# A helical minibinder for a nematode T20D4.11-like domain

The target is a T20D4.11-like domain-containing protein from the nematode Caenorhabditis nigoni. Its site combines helices and loops, with a stretch of aromatic side chains bordered by charged ones. Our 91-residue minibinder lays its third helix along this surface, with its first helix alongside. All structures and outcomes here come from computational prediction, not measurement, and real binding may differ.

Target sequence: MLDSKLLKFSMAIEFPECRDKMESNKTACFENWDPFPDALDEEKDEKKKEELKKDGCKNYFGKDKCLKKFITETCSEKEWQRFHDHFISYGNFFLSCDFKDV

Starting binder: QLNKRKELKKMFLEEMLEEMKELLEELKKNGGSEDDIALVEDVIDLLERVIKNIDDFDEDTMLVYFAKLEILPFRAFIILRRYRRRRREKQ

Predicted starting complex, target first:
């Protein structure tokens, strides 16, 4: 199971038909999808920085999980689950988030 | 163990960089839009900076850059598929 990351890192290859629909019907949630903005790295106040990190992890799929709604409505719940599982797997490998309930 | 994780991450980034360079060449050769080319160039610049400096990144810097490296390449591949489909339809 450690080797699930050996699947190609190219996420586009593993999420085929839904991608085109998402780009055609994109919303502000998808356009502005940036959970860890540059301001996080530039923030000098440790308390504010921790809040930004917690917010980014919590809202990994947008505020109120708006990406879930967008992808489910644009594609399907099955495609949302694939999208979710893929990006959680990436996030667990590359990011330092607690993705419990995300 | 930590150094092995960084090296494995670096290997994935290098593969992604090669894919993005191929995409960029395809877009330039086949008349991709300036916005699409700029996005792919931004992804390439980001990948090159991360690969060069990853050994020196602290945890917060890693978080910001790797989140962007997850999202921007995903957007770039969507652009590529849209571009190739449009080209087939115009021919």
């Amino acid at each position: 199971m450690l080797d699930s990351k050996l699947l190609k890192f190219s996420m586009a290859i593993e999420f085929p038909e839904c991608r085109d629909k998402m780009e055609s019907n994109k919303t502000a949630c998808f356009e502005n999808w940036d959970p860890f903005p540059d301001a996080l790295d530039e923030e000098k106040d440790e308390k504010k920085k921790e809040e930004l990190k917690k917010d980014g992890c919590k809202n990994y799929f947008g505020k109120d999980k708006c990406l879930k709604k967008f992808i489910t409505e644009t594609c399907s719940e099955k495609e949302w689950q694939r999208f979710h599982d893929h990006f959680i797997s990436y996030g667990n490998f590359f990011l330092s988030c607690d993705f419990k309930d995300v | 163990q930590l150094n092995k994780r960084k090296e494995l991450k670096k290997m994935f980034l290098e593969e992604m960089l090669e894919e993005m360079k191929e995409l960029l060449e395809e877009l330039k050769k086949n008349g991709g839009s300036e916005d699409d080319i700029a996005l792919v160039e931004d992804v390439i610049d980001l990948l090159e900076r991360v690969i060069k400096n990853i050994d020196d990144f602290d945890e917060d810097t890693m978080l910001v850059y790797f989140a962007k490296l997850e999202i921007l390449p995903f957007r770039a591949f969507i652009i590529l598929r849209r571009y190739r489909r449009r080209r087939r339809e115009k021919q």

Each candidate makes one or more swaps in the binder and is compared with the parent sequence, the best design up to that point.

## Along the third helix

The first candidate puts methionine in place of Leu63, which rests against target Phe36, Lys53 and Leu95, and serine in place of Ala67, which touches target Phe36. The prediction places it above the starting design, so it becomes the parent sequence. The binder shifts, both positions keep their partners, and Met63 also reaches target Ser96. A longer, flexible chain may fill this spot better, though the serine could contribute too.

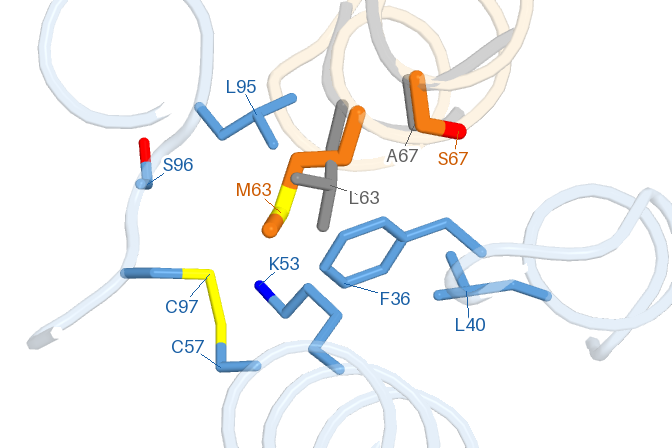
Methionine at 63 and serine at 67 near target Phe36, Lys53, Leu95 and Ser96, with old side chains gray, new ones orange and target residues blue. Dashes in these pictures mark polar contacts in a single prediction; the description keeps to bonds found in a majority of the models.

Next come threonine in place of Glu59, which hydrogen-bonds to target Ser96, and glutamine in place of Phe74, which sits among target Phe15, Arg19, Phe30, Phe83 and Phe87. Judged against the parent sequence, the pair is expected to weaken binding and is dropped. No reliable bound arrangement emerges. A polar amide is probably a poor substitute for a ring among so many phenylalanines.

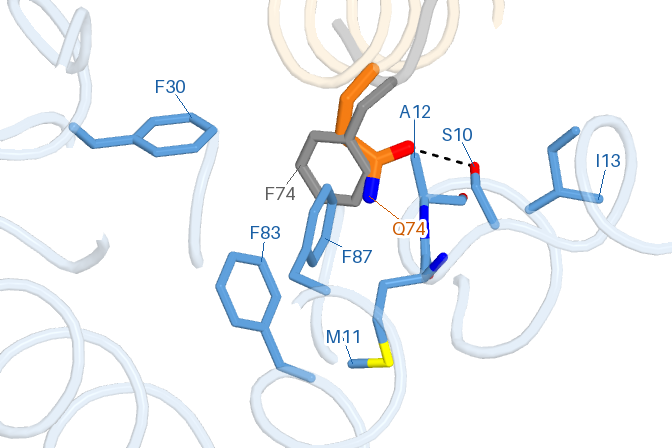
Glutamine in place of Phe74, with target Phe30, Phe83 and Phe87.

Phenylalanine in place of Arg5 comes with glutamate in place of Phe66. The arginine hydrogen-bonds to the backbone of target Phe93, while Phe66 lies against target Phe94 and makes a backbone hydrogen bond with target Tyr90. This candidate is predicted to lower affinity sharply and is set aside. Its placement is uncertain, but a charge on that aromatic patch is a plausible cause, as is the loss of the arginine.

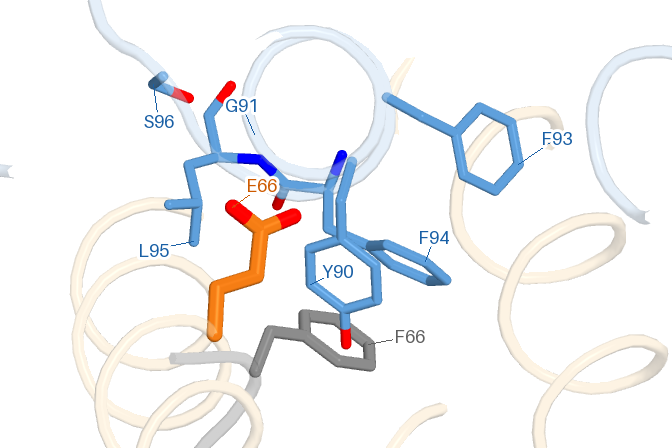
Glutamate in place of Phe66, overlaid on the parent's pose near target Tyr90 and Phe94.

Glutamine in place of Pro73 changes a residue with no consistent target contact. Modelled binding surpasses that of the parent sequence, and the swap stays. Gln73 makes no lasting contact either, but the binder resettles, and its Glu70 trades a hydrogen bond with target Tyr60 for one with His86. Proline lacks the amide hydrogen that helices rely on, so replacing it may let this helix sit more comfortably.

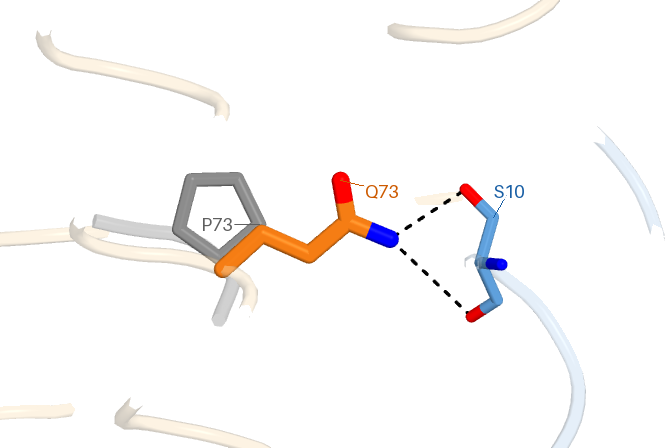
Glutamine in place of Pro73, with target Ser10.

## The hydrophobic face

Phenylalanine in place of Met62, which only grazes target Phe94 and Leu95, is paired with tryptophan in place of Phe74, in the target's phenylalanine cluster. The calculation puts this below the parent sequence, which stands. Trp74 keeps the same neighbours and Phe62 meets target Phe94, but the binder's Phe66 loses its backbone bond to target Tyr90. The added bulk may disturb the fit.

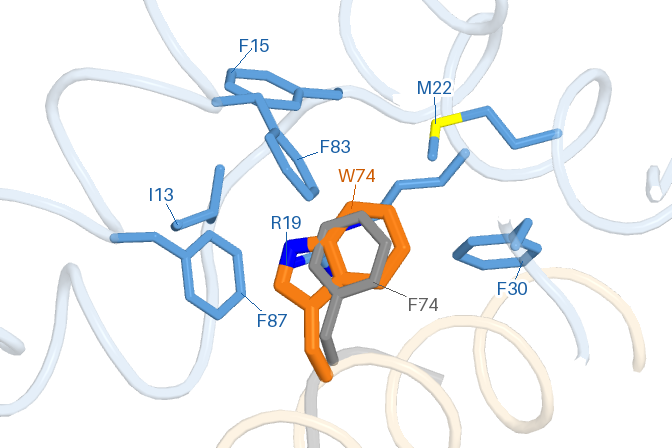
Tryptophan in place of Phe74, among target Phe15, Met22, Phe30, Phe83 and Phe87.

The next candidate has histidine in place of Leu8, which touches target Phe93, and alanine in place of Val64, which touches target Phe36 and Leu40. It is expected to bind far more weakly and goes no further. The model cannot place it with confidence. Both swaps give up greasy surface, so either could be responsible.

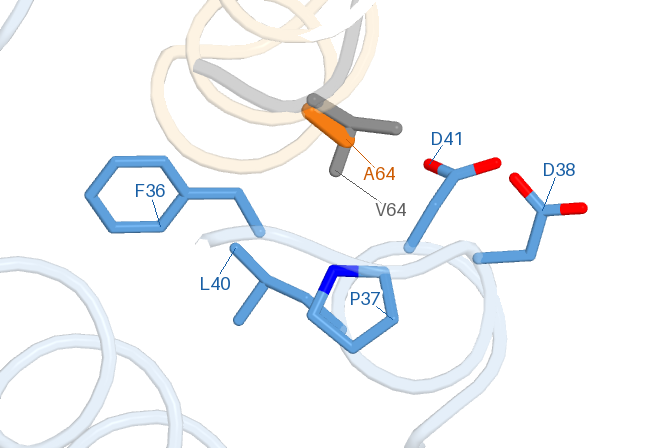
Alanine in place of Val64, near target Phe36, Pro37 and Leu40.

Three swaps now arrive together: tryptophan in place of Phe12, glycine in place of Glu70, and histidine in place of Arg75. On the target, Phe12 touches Leu7, while Glu70 bonds to His86 and leans on Phe87 and Tyr90. Arg75 touches target Phe30 and forms salt bridges with Glu23 and Glu31, close to the positive Lys26.

The trio is predicted to enhance affinity and becomes the parent sequence. Trp12 spans target Leu2, Tyr90 and Phe94, Gly70 makes a backbone hydrogen bond with target Tyr90, and His75 retains only target Phe30. Broader aromatic packing, less crowding and less charge repulsion are all possible reasons.

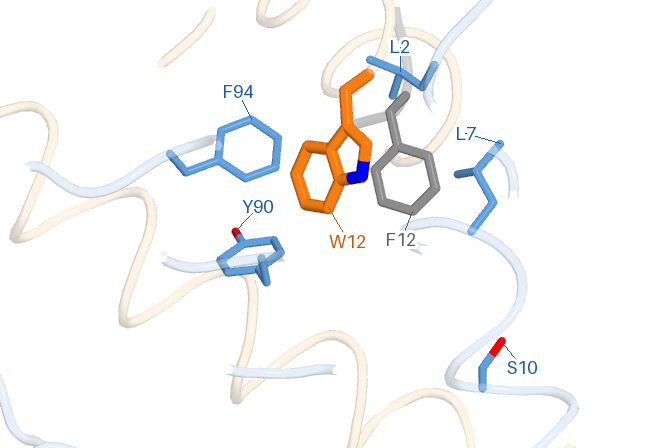
Tryptophan in place of Phe12, with target Leu2, Leu7, Tyr90 and Phe94.

Asparagine in place of Gly70 adds a side chain where only the backbone meets target Tyr90. Computed binding trails far behind the parent sequence, so glycine stays. Asn70 touches target Trp33, Phe87 and Tyr90 and bonds to Tyr60, while the binder's Glu59 loses its bond to target Ser96. More contacts need not mean a better fit. Burying an amide among these rings may be costly, although the earlier parents did accommodate glutamate here.

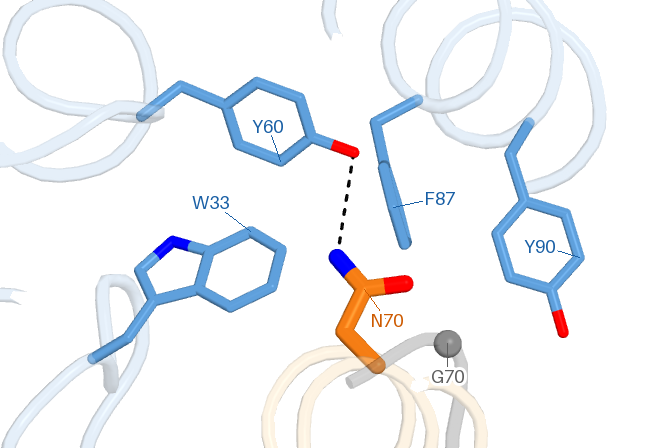
Asparagine in place of Gly70, among target Trp33, Tyr60, Phe87 and Tyr90.

## Around target Phe93, Phe94 and Leu95

Here we have proline in place of Lys9, which lies on target Phe94, and asparagine in place of Leu69, which just brushes target Tyr90. The model ranks the pair far below the parent sequence, and neither is kept. Pro9 touches target Phe93 and Phe94 and Asn69 still brushes Tyr90, so these contacts explain little. Both new residues are poor helix formers and may unsettle the binder itself.

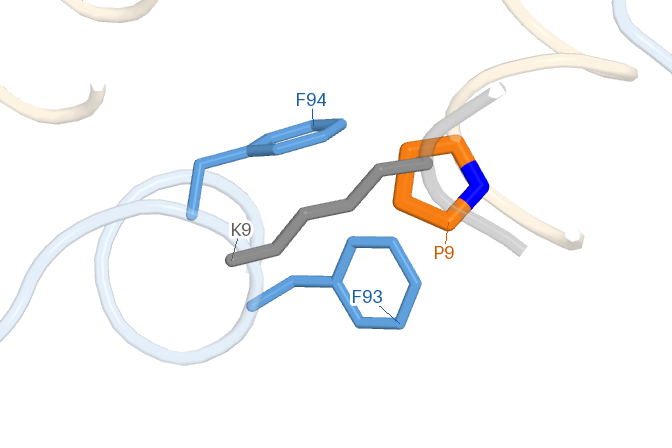
Proline in place of Lys9, beside target Phe93 and Phe94.

Isoleucine in place of Met63, which reaches target Phe36, Lys53, Leu95 and Ser96, comes with alanine in place of Ile71, which touches target Trp33. Relative to the parent sequence, predicted binding is diminished, and both are discarded. Ile63 gains target Leu40 but loses Lys53 and Ser96, and Ala71 meets the same tryptophan with less surface. Shorter side chains may leave both spots underfilled.

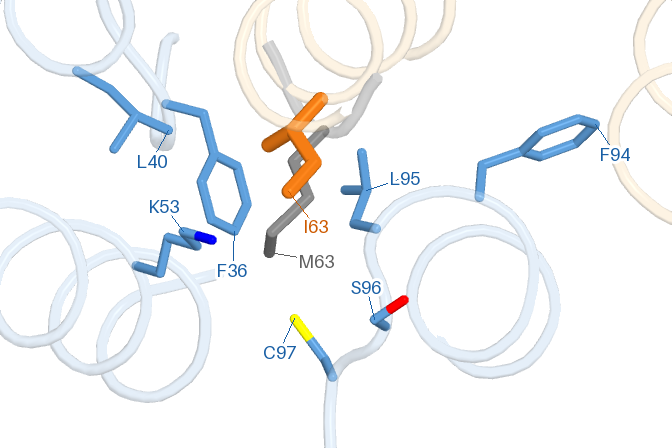
Isoleucine in place of Met63, near target Phe36, Leu40, Lys53 and Leu95.

Another candidate puts tryptophan in place of Phe66, beside target Tyr90 and Phe94, and asparagine in place of Arg82, which pairs with target Glu23. The prediction marks it as strongly affinity-lowering, so the parent sequence stands. Trp66 retains the old contacts, whereas Asn82 forms no salt bridge and merely skims target Arg19. The larger ring may fit badly, but the contacts do not establish that.

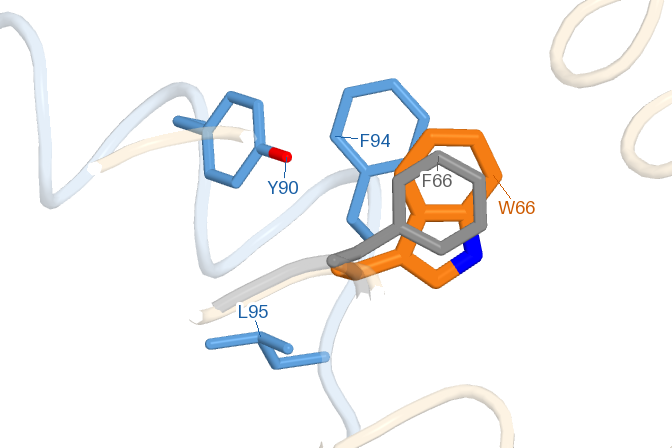
Tryptophan in place of Phe66, with target Tyr90, Phe94 and Leu95.

Lysine in place of Leu8 and arginine in place of Phe66 alter the residues resting on target Phe93 and Phe94, respectively. Expected binding falls far short of the parent sequence, and the pair is dropped. Both keep their partners, but the binder shifts and its Trp12 leaves target Tyr90. This patch probably prefers nonpolar neighbours to charged ones.

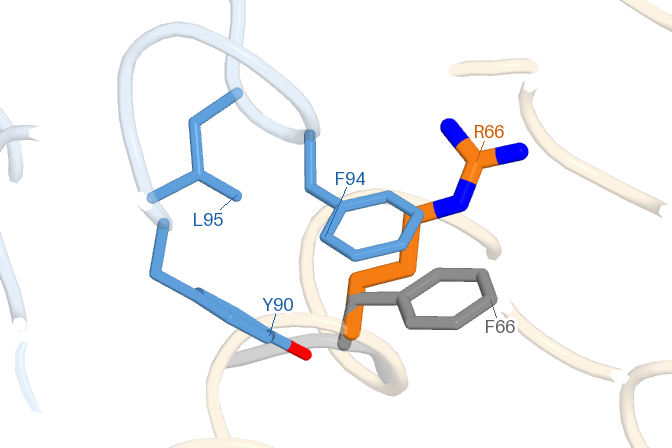
Arginine in place of Phe66, with target Tyr90, Phe94 and Leu95.

## The charged edges

This candidate has asparagine in place of both Lys9 and His75, which touch target Phe94 and Phe30 respectively, and glutamate in place of Ile78, which grazes target Arg19 and Glu23. The calculation places it below the parent sequence, so it is not adopted. Asn9 keeps its contact, Asn75 exchanges target Phe30 for a hydrogen bond to Arg19, and Glu78 touches that arginine but lies near target Asp20. Lost ring packing and repulsion between acids may both count.

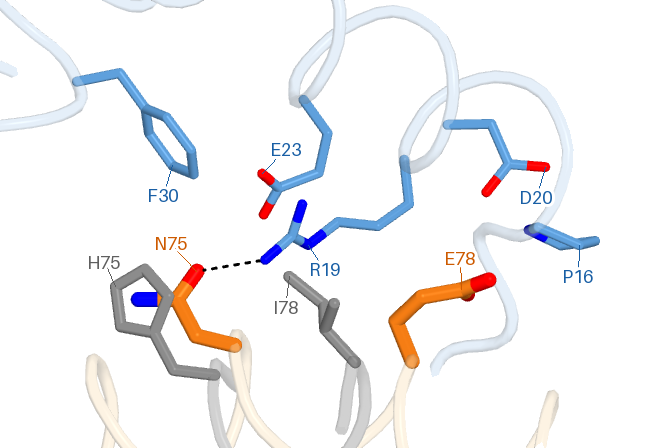
Glutamate at 78 and asparagine at 75, with target Arg19, Asp20, Glu23 and Phe30.

Isoleucine in place of Leu8, on target Phe93, accompanies proline in place of Asp60, which forms salt bridges with target Lys49 and Lys53 near the acidic Glu46. No real change in binding is predicted, and the parent sequence is retained. Ile8 keeps its contact, and Pro60 rests on target Leu40 and Lys49. The binder's Glu59 now pairs with target Lys53, perhaps making up for the lost bridges. Proline is also easier to tolerate near the start of a helix.

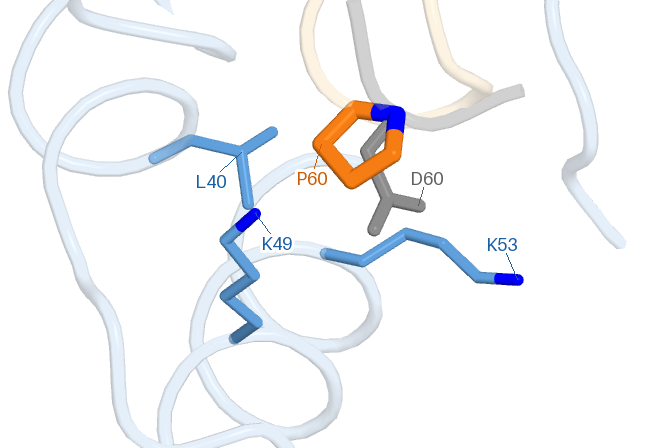
Proline in place of Asp60, with target Leu40, Lys49 and Lys53.

Tyrosine in place of Phe77, which touches target Ser10, is tried with methionine in place of Arg82, the partner of target Glu23. The model treats this as affinity-preserving, and the parent sequence is unchanged. Tyr77 meets target Met11 and Met82 meets target Pro16. The salt bridge appears dispensable, at least with this new packing.

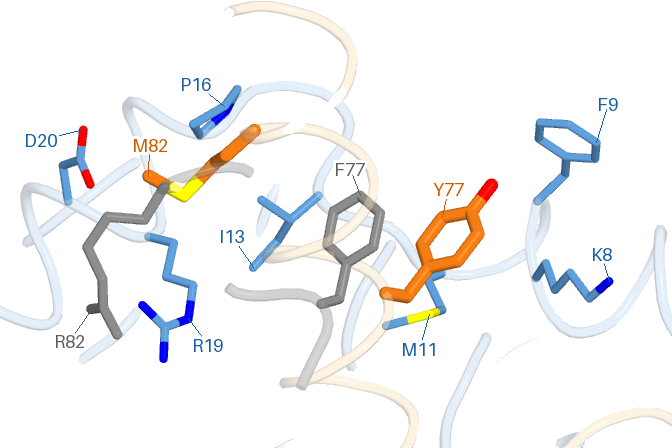
Tyrosine at 77 and methionine at 82, near target Met11, Pro16 and Arg19.

Tyrosine in place of Phe77, by target Ser10, returns with glutamate in place of Asp60, between target Lys49 and Lys53. Predicted binding exceeds that of the parent sequence, and both swaps carry forward. Tyr77 again meets target Met11. Glu60 bridges to target Lys53 and touches Leu40 and Lys49, though it lies near Glu50. Its extra carbon may allow both packing and charge pairing, but neither swap is tested alone.

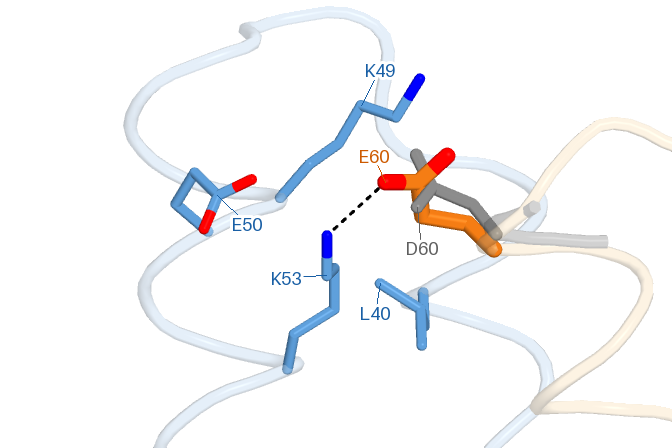
Glutamate in place of Asp60, with target Leu40, Lys49, Glu50 and Lys53.

Isoleucine in place of Glu59 changes a residue that pairs with target Lys53 and hydrogen-bonds to Ser96. The prediction puts it level with the parent sequence, so glutamate stays. Ile59 makes only glancing contact with either. Those polar bonds seem to add little, perhaps because water competes for them at the rim.

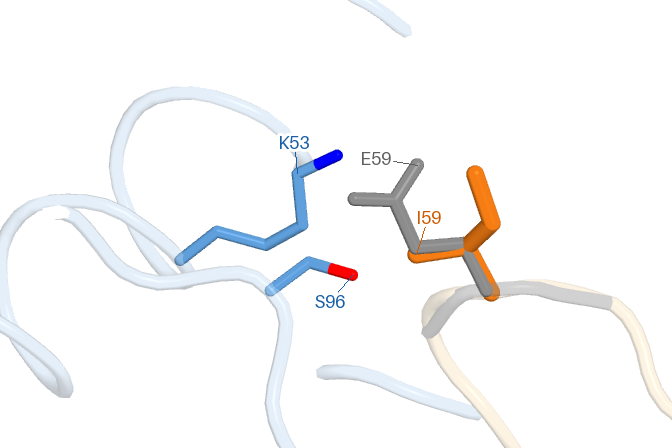
Isoleucine in place of Glu59, beside target Lys53 and Ser96.

Phenylalanine in place of Asp58, a loop residue near target Asp41, is combined with aspartate in place of Glu60, which lies against target Leu40, Lys49 and Lys53. Against the parent sequence, this is expected to reduce binding and is dropped. Phe58 finds no steady partner, and Asp60 bridges both lysines but loses target Leu40. That fits a preference for glutamate's reach, though the unpartnered ring could also be costly.

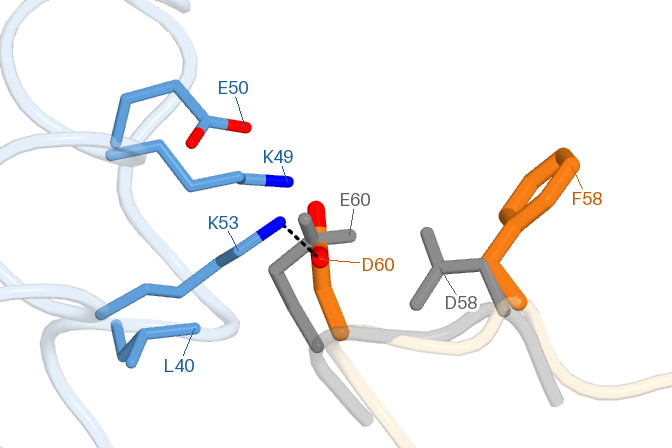
Phenylalanine at 58 and aspartate at 60, with target Leu40, Lys49, Glu50 and Lys53.

## What this target wants

The best design overall carries Trp12, Glu60, Met63, Ser67, Gly70, Gln73, His75 and Tyr77. It is predicted to bind far better than the starting design, with a confidently modelled interface.

Final binder: QLNKRKELKKMWLEEMLEEMKELLEELKKNGGSEDDIALVEDVIDLLERVIKNIDDFDEETMMVYFSKLGILQFHAYIILRRYRRRRREKQ

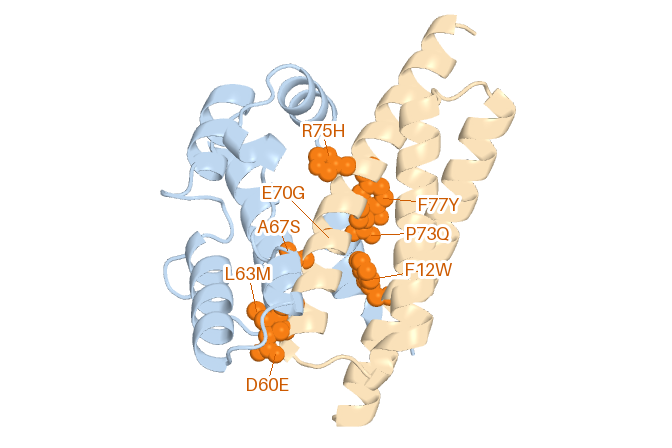
The final complex, with the target pale blue, the binder pale orange and the changed side chains as orange spheres.

The predictions favor a nonpolar centre, although most swaps came in groups, which makes individual roles tentative. Binder Leu8, Trp12 and Phe66 cover the target's Tyr90, Phe93 and Phe94, while binder Phe74 fills the cluster around target Phe30, Phe83 and Phe87. Binder Met63, Val64 and Ile71 supply aliphatic packing along target Trp33, Phe36 and Leu40. Position 70 does best with glycine, and position 73 prefers glutamine to proline.

At the edges, the predictions favor glutamate at 60, near the target's lysines, and leave more freedom at 59 and 77. They argue against charges at 8 and 66, resizing the rings at 66 and 74, trimming the aliphatic contacts, and placing proline in the middle of a helix.